Antibody Fv variants against UPF0102 protein TW312

The target is UPF0102 protein TW312 from Tropheryma whipplei: MTHDVSKYALGRIAEDKACNYLSVNGYIVLDRNWYCRFGELDIIARKNGVIVAVEVKGGKRNADYPICNITVKKLSKLTFLLKAWLHENKLNEFCIDLRIDAVSVTFIPELQIRHFVGIL

The starting Fv (numbered sequentially per chain, with H: for heavy, L: for light and target residues unprefixed): VH: QVQLQQSGPRLVRPSQTLSLTCAISGDSISKGGLSWSWIRQSPSRGLEWLGRTRVGSRITNDYAVSVKSRITVNPDTSRNQFTLQLNSVTPEDTALYYCARTSIAERAFAIWGQGTLVTVSS VL: QSALTQPASVSGSPGQSITISCTGTSSDVGTGLIVSWYQQHPDKAPKVLLYENTKRASGVSSRFSGSKSGNTASLTISGLQAEDQADYHCSSIIDGRYTVFGGGTKLTVL

Predicted complex (target, then binder):
């Protein structure tokens, strides 16, 4: 990875790595960087009939601070946003299983990707 | 039945703007779960996706890196159509241009326009 | 160079099976390759055959099938027929936002 990557550039690279990781693990990436007036979703993907909003956290070092320090308030917001995304795409939330995941991406000493499935 | 009808000039001079229109019938550009793309084809490059527009709570556009600095795709919900504008064209932009529709369910181009051959030359 | 590599041409005789490959060539396309396949006859727009590597589009013959191994997706046409002579294209979505096409494969039926 680049040696002078800014915090914002690191986040974009982490998100690209997360998308590739999800695809390799059988997820179909449906959308990314979706937003509306209430907030944004990093990645939206599908696997085995489940539609998942994936929150991505990038960091420089593999010393992993809790990526799942997502508050109940944040989780509620992500869930609301995922339902808004479904509505915009004419998908019925009452017929589709939904999930919120997190993916952390760290780069030093080597690329490390950790997937936290179902952080409800 | 959904149909995409293309229109626009077939000859464009270098440095000018290439403009094409794709009119939609049997479907609505503002219906959710769909996106609308421009794709071109030439002997040297084969099929090349240029960009897409998606109409939801807001308009979302994605453009191919190769043309990102020169391209605009605009939906027109009142006329149920979308347009391609490609600025500063060169002879390398000579191609057969298609519009096409994708759905979230298939993520593939199932419906295509008839194609418009655009020549860029003086 | 395309991010997806296809052979330039393949050929087969009526009744045979042939396979067309589509290989991701960069780390960003990698082993998570998910492709759609299109058939294109001369002077016609492409027609979708398969999506999500293996799923047939509506109305497509079961003679067309797809598979994926690693970073290579494959289209197999069994029971080759004269009307199968066409160009075949693969495509994928990179990073959930950018569509790319392979270079195309001309299939000749001998």

All structures and binding changes here are computed predictions, not experimental observations.

Trial 1 makes L:p.Thr31Tyr in CDR-L1, and the modeled complex suggests binding is about unchanged from the start, which remains the incumbent. Tyrosine packs against Val24, which threonine only grazes. Elsewhere, hydrogen bonds from H:Arg107 to the Leu30 backbone and from L:Arg97 to Asn33 disappear, possibly offsetting that gain.

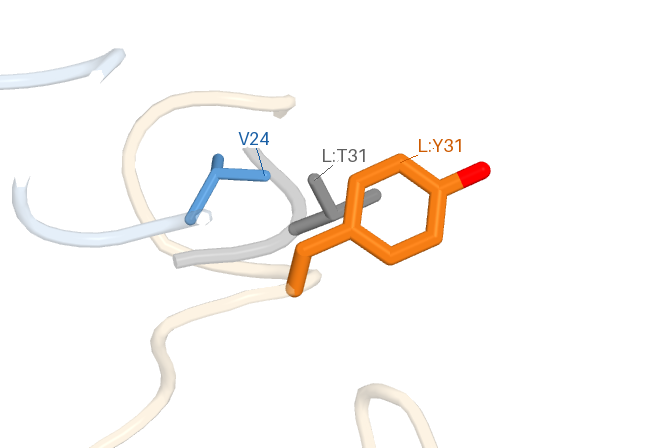
L:p.Thr31Tyr beside Val24, with the old side chain gray, the new one orange and target residues blue. Throughout, dashed lines are the polar contacts of just the one model drawn; only those that persist from model to model count as bonds in the text.

Trial 2 combines H:p.Ile104Met with L:p.Thr31Tyr, and predicted association is on par with the incumbent. In CDR-H3, isoleucine rests on both Leu30 and Trp85, whereas methionine keeps only Trp85. Tyrosine again covers Val24, and hydrogen bonds form elsewhere with Glu88 and Tyr35, for no net benefit.

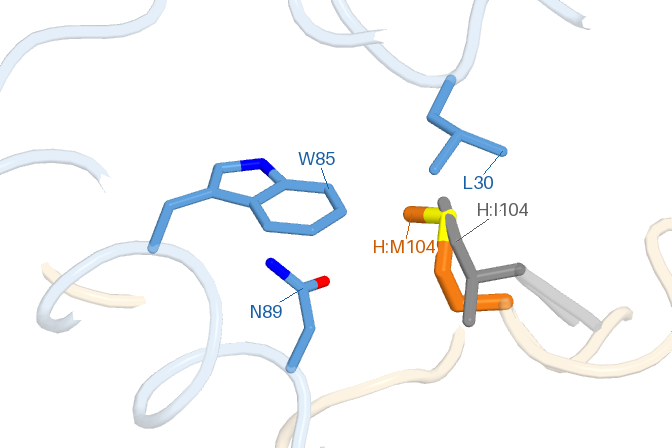
H:p.Ile104Met with Leu30, Trp85 and Asn89.

Trial 3, L:p.Ile34Leu with L:p.Arg97Glu, is predicted to underperform the incumbent by far. Beforehand, L:Ile34 contacts Ile28, and L:Arg97 hydrogen-bonds to Asn33 near the like-charged Arg32. Reversing that charge looks attractive, but the variant cannot be placed reliably on the target, so contacts cannot say which mutation does the damage.

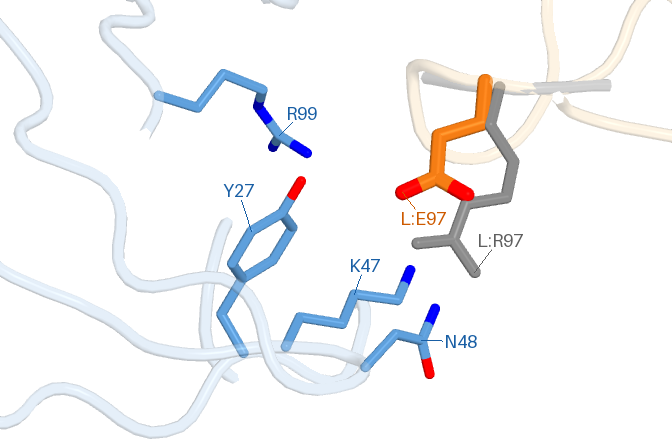
L:p.Arg97Glu with Tyr27, Lys47, Asn48 and Arg99, the old binder overlaid on the new pose.

Trial 4 makes H:p.Ser57Arg in CDR-H2, and modeling suggests much looser binding than the incumbent's. Serine forms two hydrogen bonds with Glu88, one through its backbone. Arginine might seem a natural partner for glutamate, yet no dependable pose emerges. Perhaps the site cannot accommodate so long a side chain.

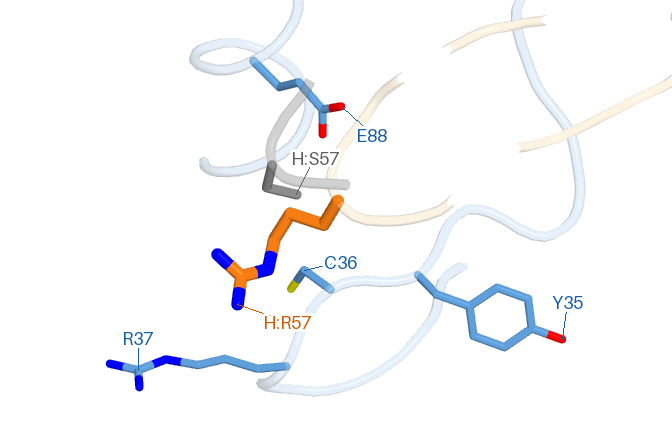
H:p.Ser57Arg with Tyr35, Cys36, Arg37 and Glu88.

Trial 5 introduces H:p.Ala105Leu in CDR-H3, and predicted association is favored over the incumbent. Alanine merely brushes Arg46, while leucine reaches Leu91. The added hydrophobic packing plausibly outweighs a new like-charge approach between L:Lys55 and Arg46. This variant becomes the incumbent.

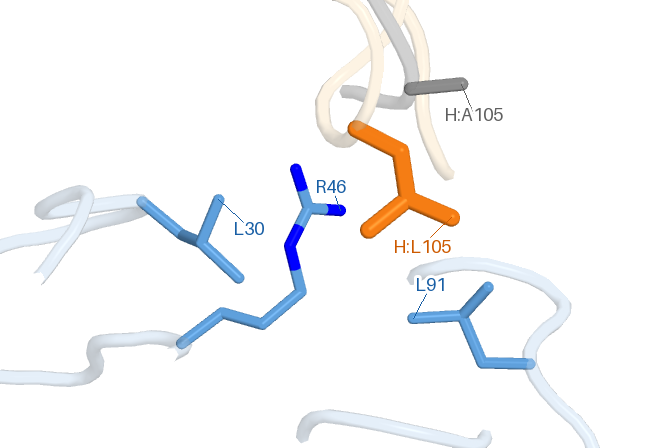
H:p.Ala105Leu with Leu30, Arg46 and Leu91.

Trial 6, L:p.Gly32Trp with L:p.Glu52Asp, underperforms the incumbent in the prediction. Tryptophan spreads over Ser23, Val24 and Gly26, where glycine makes little contact. The shorter aspartate keeps the Arg46 salt bridge but leaves Ile28. H:Ile104 also loses Asn89, and H:Arg107 its bond to the Val29 backbone. These losses may outweigh the new packing.

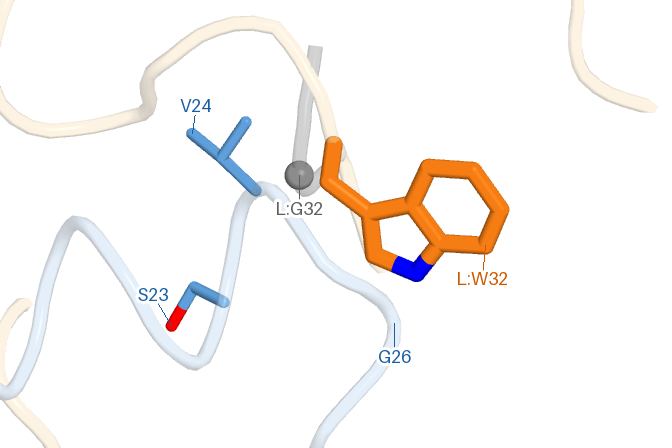
L:p.Gly32Trp with Ser23, Val24 and Gly26.

Trial 7 pairs H:p.Gly33Asn with L:p.Asp95Gln, and the model suggests binding hardly differs from the incumbent's. Asparagine firms up glycine's faint contact with Asn89. In CDR-L3, glutamine retains the backbone hydrogen bond to Arg32 and adds packing against Asp16. H:Ile104, however, trades Trp85 for Asp31, so gains and losses may cancel.

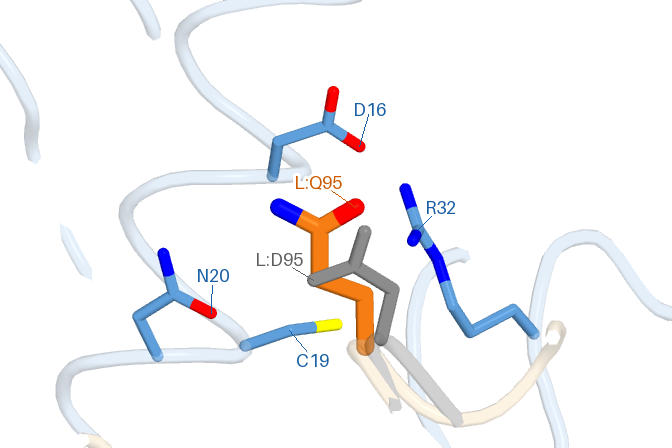
L:p.Asp95Gln with Asp16, Cys19, Asn20 and Arg32.

Trial 8 introduces H:p.Ser28Leu, and computed association is level with the incumbent. Neither residue at this CDR-H1 position holds a lasting contact with the target, so the extra hydrophobic surface presumably finds no partner.

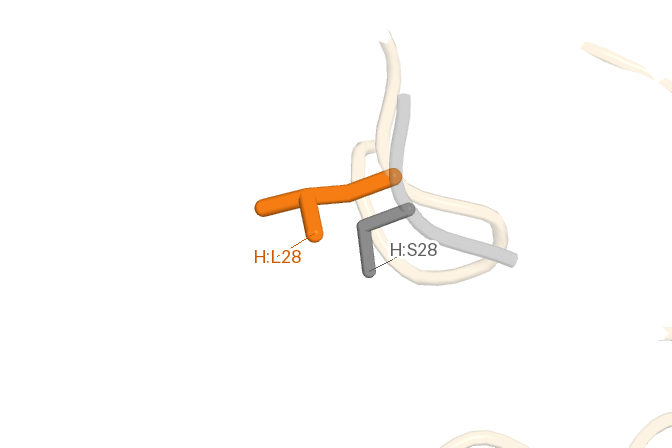
H:p.Ser28Leu, with no target residue near enough to draw.

Trial 9, H:p.Gly33His with L:p.Asp95Glu, is predicted to fall far below the incumbent. Histidine lies against Asn89 and Lys90, extending glycine's marginal contact. Glutamate keeps the backbone bond to Arg32 but presses its negative charge against Asp16, while H:Ile104 loses Trp85 and Asn89. Repulsion and disturbed packing are both plausible causes, and neither mutation is tested alone.

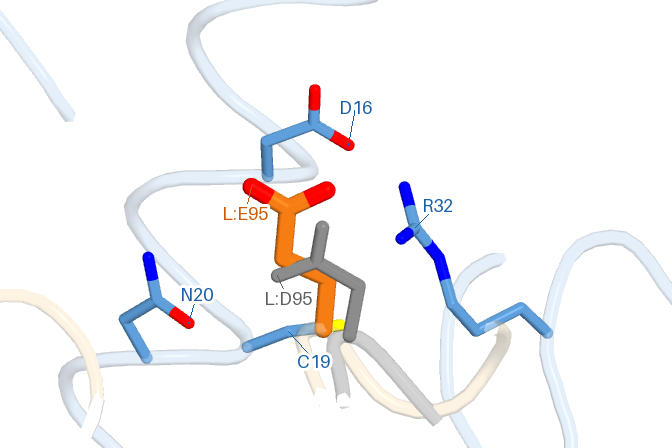
L:p.Asp95Glu with Asp16, Cys19, Asn20 and Arg32.

Trial 10 combines H:p.Lys31Ser with L:p.Asp95Leu, and the modeled complex suggests tighter binding than the incumbent's. Neither lysine nor serine steadily engages the target. Leucine preserves the backbone bond to Arg32 and packs against Asp16 without bringing a negative charge. That may explain the gain, although neutral glutamine brings none in trial 7 and an indirect effect of H:Ser31 remains possible. Both mutations enter the incumbent.

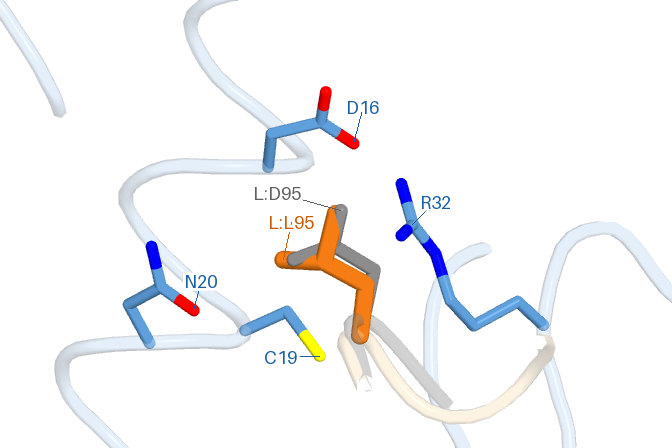
L:p.Asp95Leu with Asp16, Cys19, Asn20 and Arg32.

Trial 11 carries L:p.Thr31Met and L:p.Gly96Phe, and predicted association is strongly disfavored relative to the incumbent. Methionine gains packing against Val24. Phenylalanine lies along the strand from Val29 to Arg32, where glycine only skims Val29. Meanwhile L:Glu52 leaves Ile28, and H:Arg58 loses its bond to the Asn33 backbone. The ring may be crowding the strand despite its added contacts.

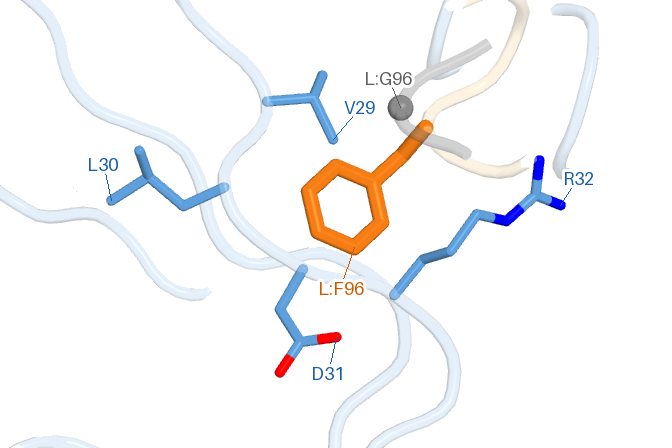
L:p.Gly96Phe with Val29, Leu30, Asp31 and Arg32.

Trial 12, H:p.Ser35Trp with L:p.Thr31Lys, is predicted to outperform the incumbent slightly. Tryptophan just reaches Asp31, where serine has no stable contact, and lysine sits more closely on Val24 than threonine does. Packing also appears between H:Ile104 and Asp31, H:Leu105 and Leu30, and L:Asp28 and Asn20. Covering Val24 is not enough in trial 1, so tryptophan may help by supporting CDR-H3, but the contributions are not separated. Both mutations are carried forward.

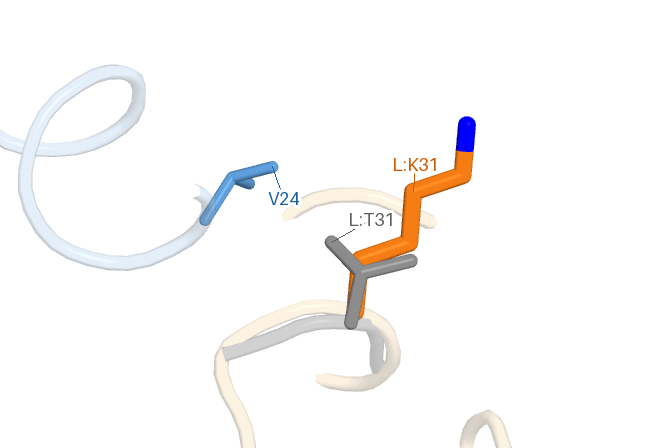
L:p.Thr31Lys beside Val24.

Trial 13 pairs H:p.Thr102Ser with L:p.Asp28Glu, and modeling suggests essentially the same binding as the incumbent's. Position H:102 has no steady target contact either way. Glutamate gives up aspartate's hydrogen bond and packing with Asn20, suggesting these are dispensable or offset by new contact between L:Leu95 and Cys19.

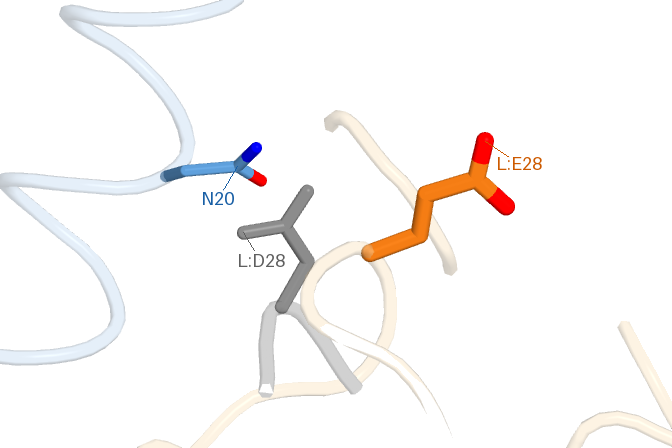
L:p.Asp28Glu beside Asn20.

Trial 14 carries H:p.Arg58Gln and L:p.Leu95Gln, and expected association is on par with the incumbent. H:Gln58 still rests on Tyr35, moving its hydrogen bond from the Asn33 backbone to that of Tyr35. L:Gln95 keeps leucine's contacts and adds hydrogen bonds to Asn20 and Arg32. Such bonds may only repay the cost of removing polar groups from water.

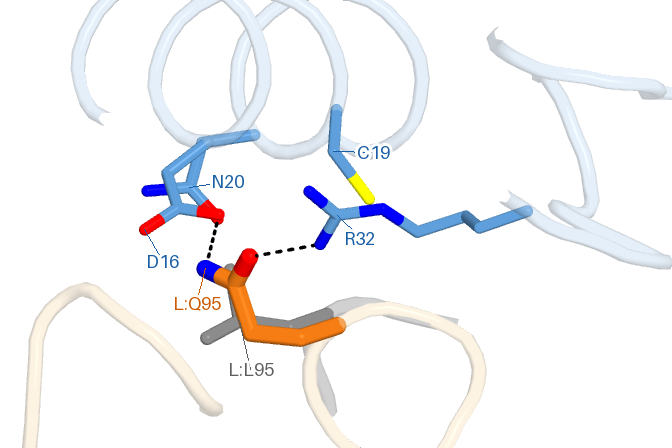
L:p.Leu95Gln with Asp16, Cys19, Asn20 and Arg32.

Trial 15, L:p.Val29Phe with L:p.Ile34Val, matches the incumbent in the prediction. Neither original residue has a persistent target contact at this stage, and the replacements only graze Val24 and Ile28, respectively. Hydrogen bonds gained elsewhere with Tyr35 and Arg46 may balance contacts lost at Asn20 and Val24.

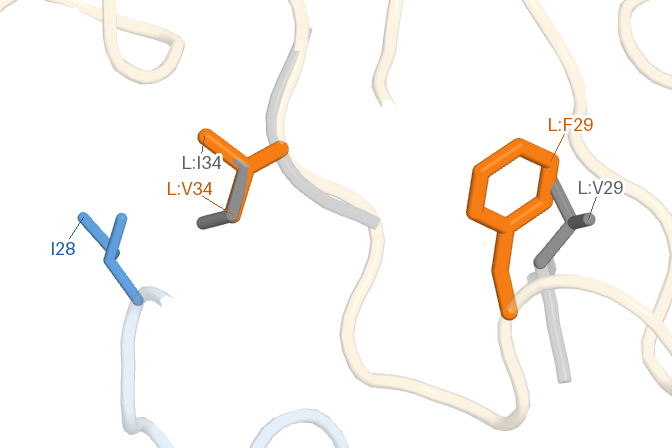
L:p.Ile34Val and L:p.Val29Phe with Ile28.

Trial 16 combines L:p.Leu95Gln with L:p.Gly96Ala, and the model suggests no real change in binding from the incumbent. Glutamine holds the backbone bond to Arg32 but loses the Asp16 packing. Alanine settles against Val29 and Arg32, which glycine scarcely reaches. Set beside trial 11, this suggests room for a methyl group but perhaps not a ring.

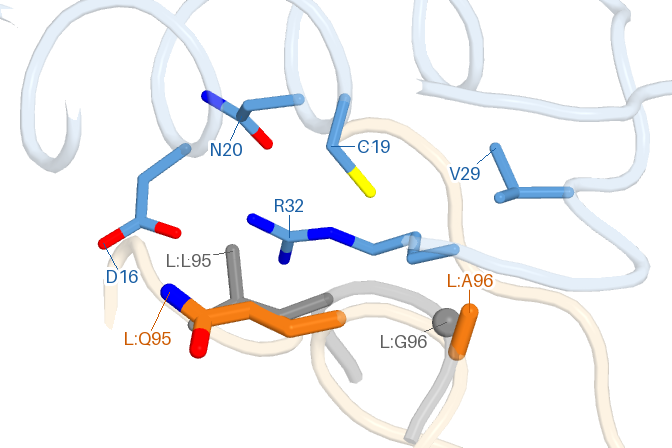
L:p.Leu95Gln and L:p.Gly96Ala with Asp16, Cys19, Asn20, Val29 and Arg32.

Trial 17 carries H:p.Arg58Val and L:p.Leu95Asn, and predicted association is comparable to the incumbent's. Valine loses arginine's bond to the Asn33 backbone and most of its contact with Tyr35. Asparagine leaves Asp16 and keeps only the backbone bond to Arg32. H:Ser57 gains packing against Cys36, but the contacts do not readily explain why the losses cost so little.

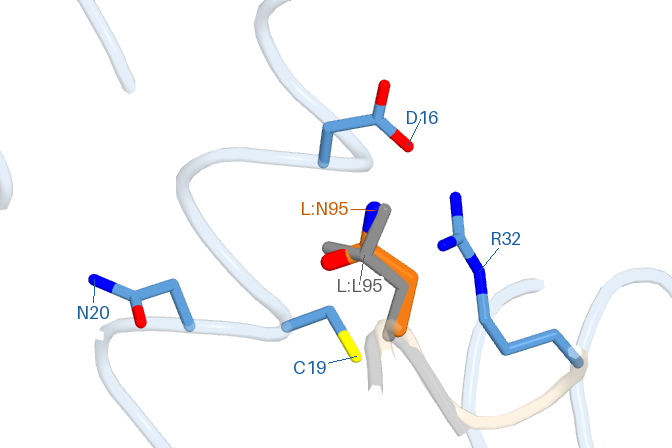
L:p.Leu95Asn with Asp16, Cys19, Asn20 and Arg32.

The best design overall comes from trial 12 and ranks far above the start in predicted binding. It carries H:p.Lys31Ser, H:p.Ser35Trp, H:p.Ala105Leu, L:p.Thr31Lys and L:p.Asp95Leu, and its interface is modeled with confidence.

Its sequence: VH: QVQLQQSGPRLVRPSQTLSLTCAISGDSISSGGLWWSWIRQSPSRGLEWLGRTRVGSRITNDYAVSVKSRITVNPDTSRNQFTLQLNSVTPEDTALYYCARTSILERAFAIWGQGTLVTVSS VL: QSALTQPASVSGSPGQSITISCTGTSSDVGKGLIVSWYQQHPDKAPKVLLYENTKRASGVSSRFSGSKSGNTASLTISGLQAEDQADYHCSSIILGRYTVFGGGTKLTVL

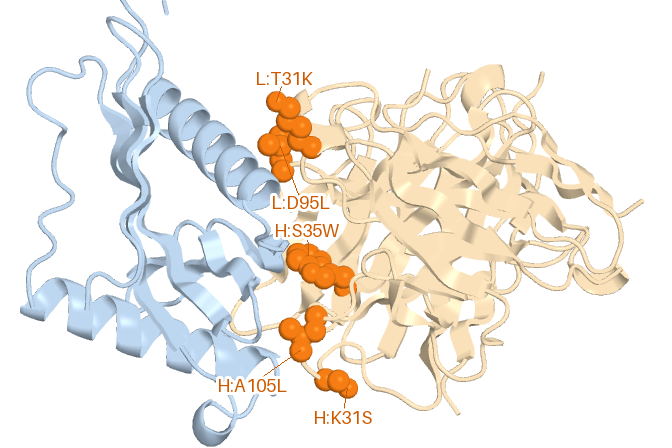
The whole final complex, with the target pale blue, the binder pale orange and side chains that differ from the start as orange spheres.

Against this target, the predictions favor aliphatic side chains in CDR-H3, with H:Ile104 on Leu30 and Trp85 and H:Leu105 on Leu30 and Leu91. That leucine is the only improvement traced to a single mutation. Around them, the best model keeps salt bridges from H:Arg54 to Asp31 and L:Glu52 to Arg46, plus hydrogen bonds from the small H:Ser57 to Glu88 and from L:Arg97 to Asn33.

At L:95, the backbone bond to Arg32 survives every substitution, and the predictions lean toward an uncharged side chain beside Asp16: leucine, with glutamine and asparagine tolerated in paired changes. Glycine or alanine suits L:96, while H:58 appears permissive. H:Trp35 and L:Lys31 together add a slight predicted benefit.

The predictions disfavor arginine at H:57. With less certainty, since these mutations come in pairs, they also argue against glutamate at L:95 with histidine at H:33, a bulky ring at L:96, tryptophan at L:32 with a shortened acid at L:52, and charge reversal at L:97 with leucine at L:34. Extra contact alone does not ensure better predicted binding, particularly when existing interactions are lost along the way.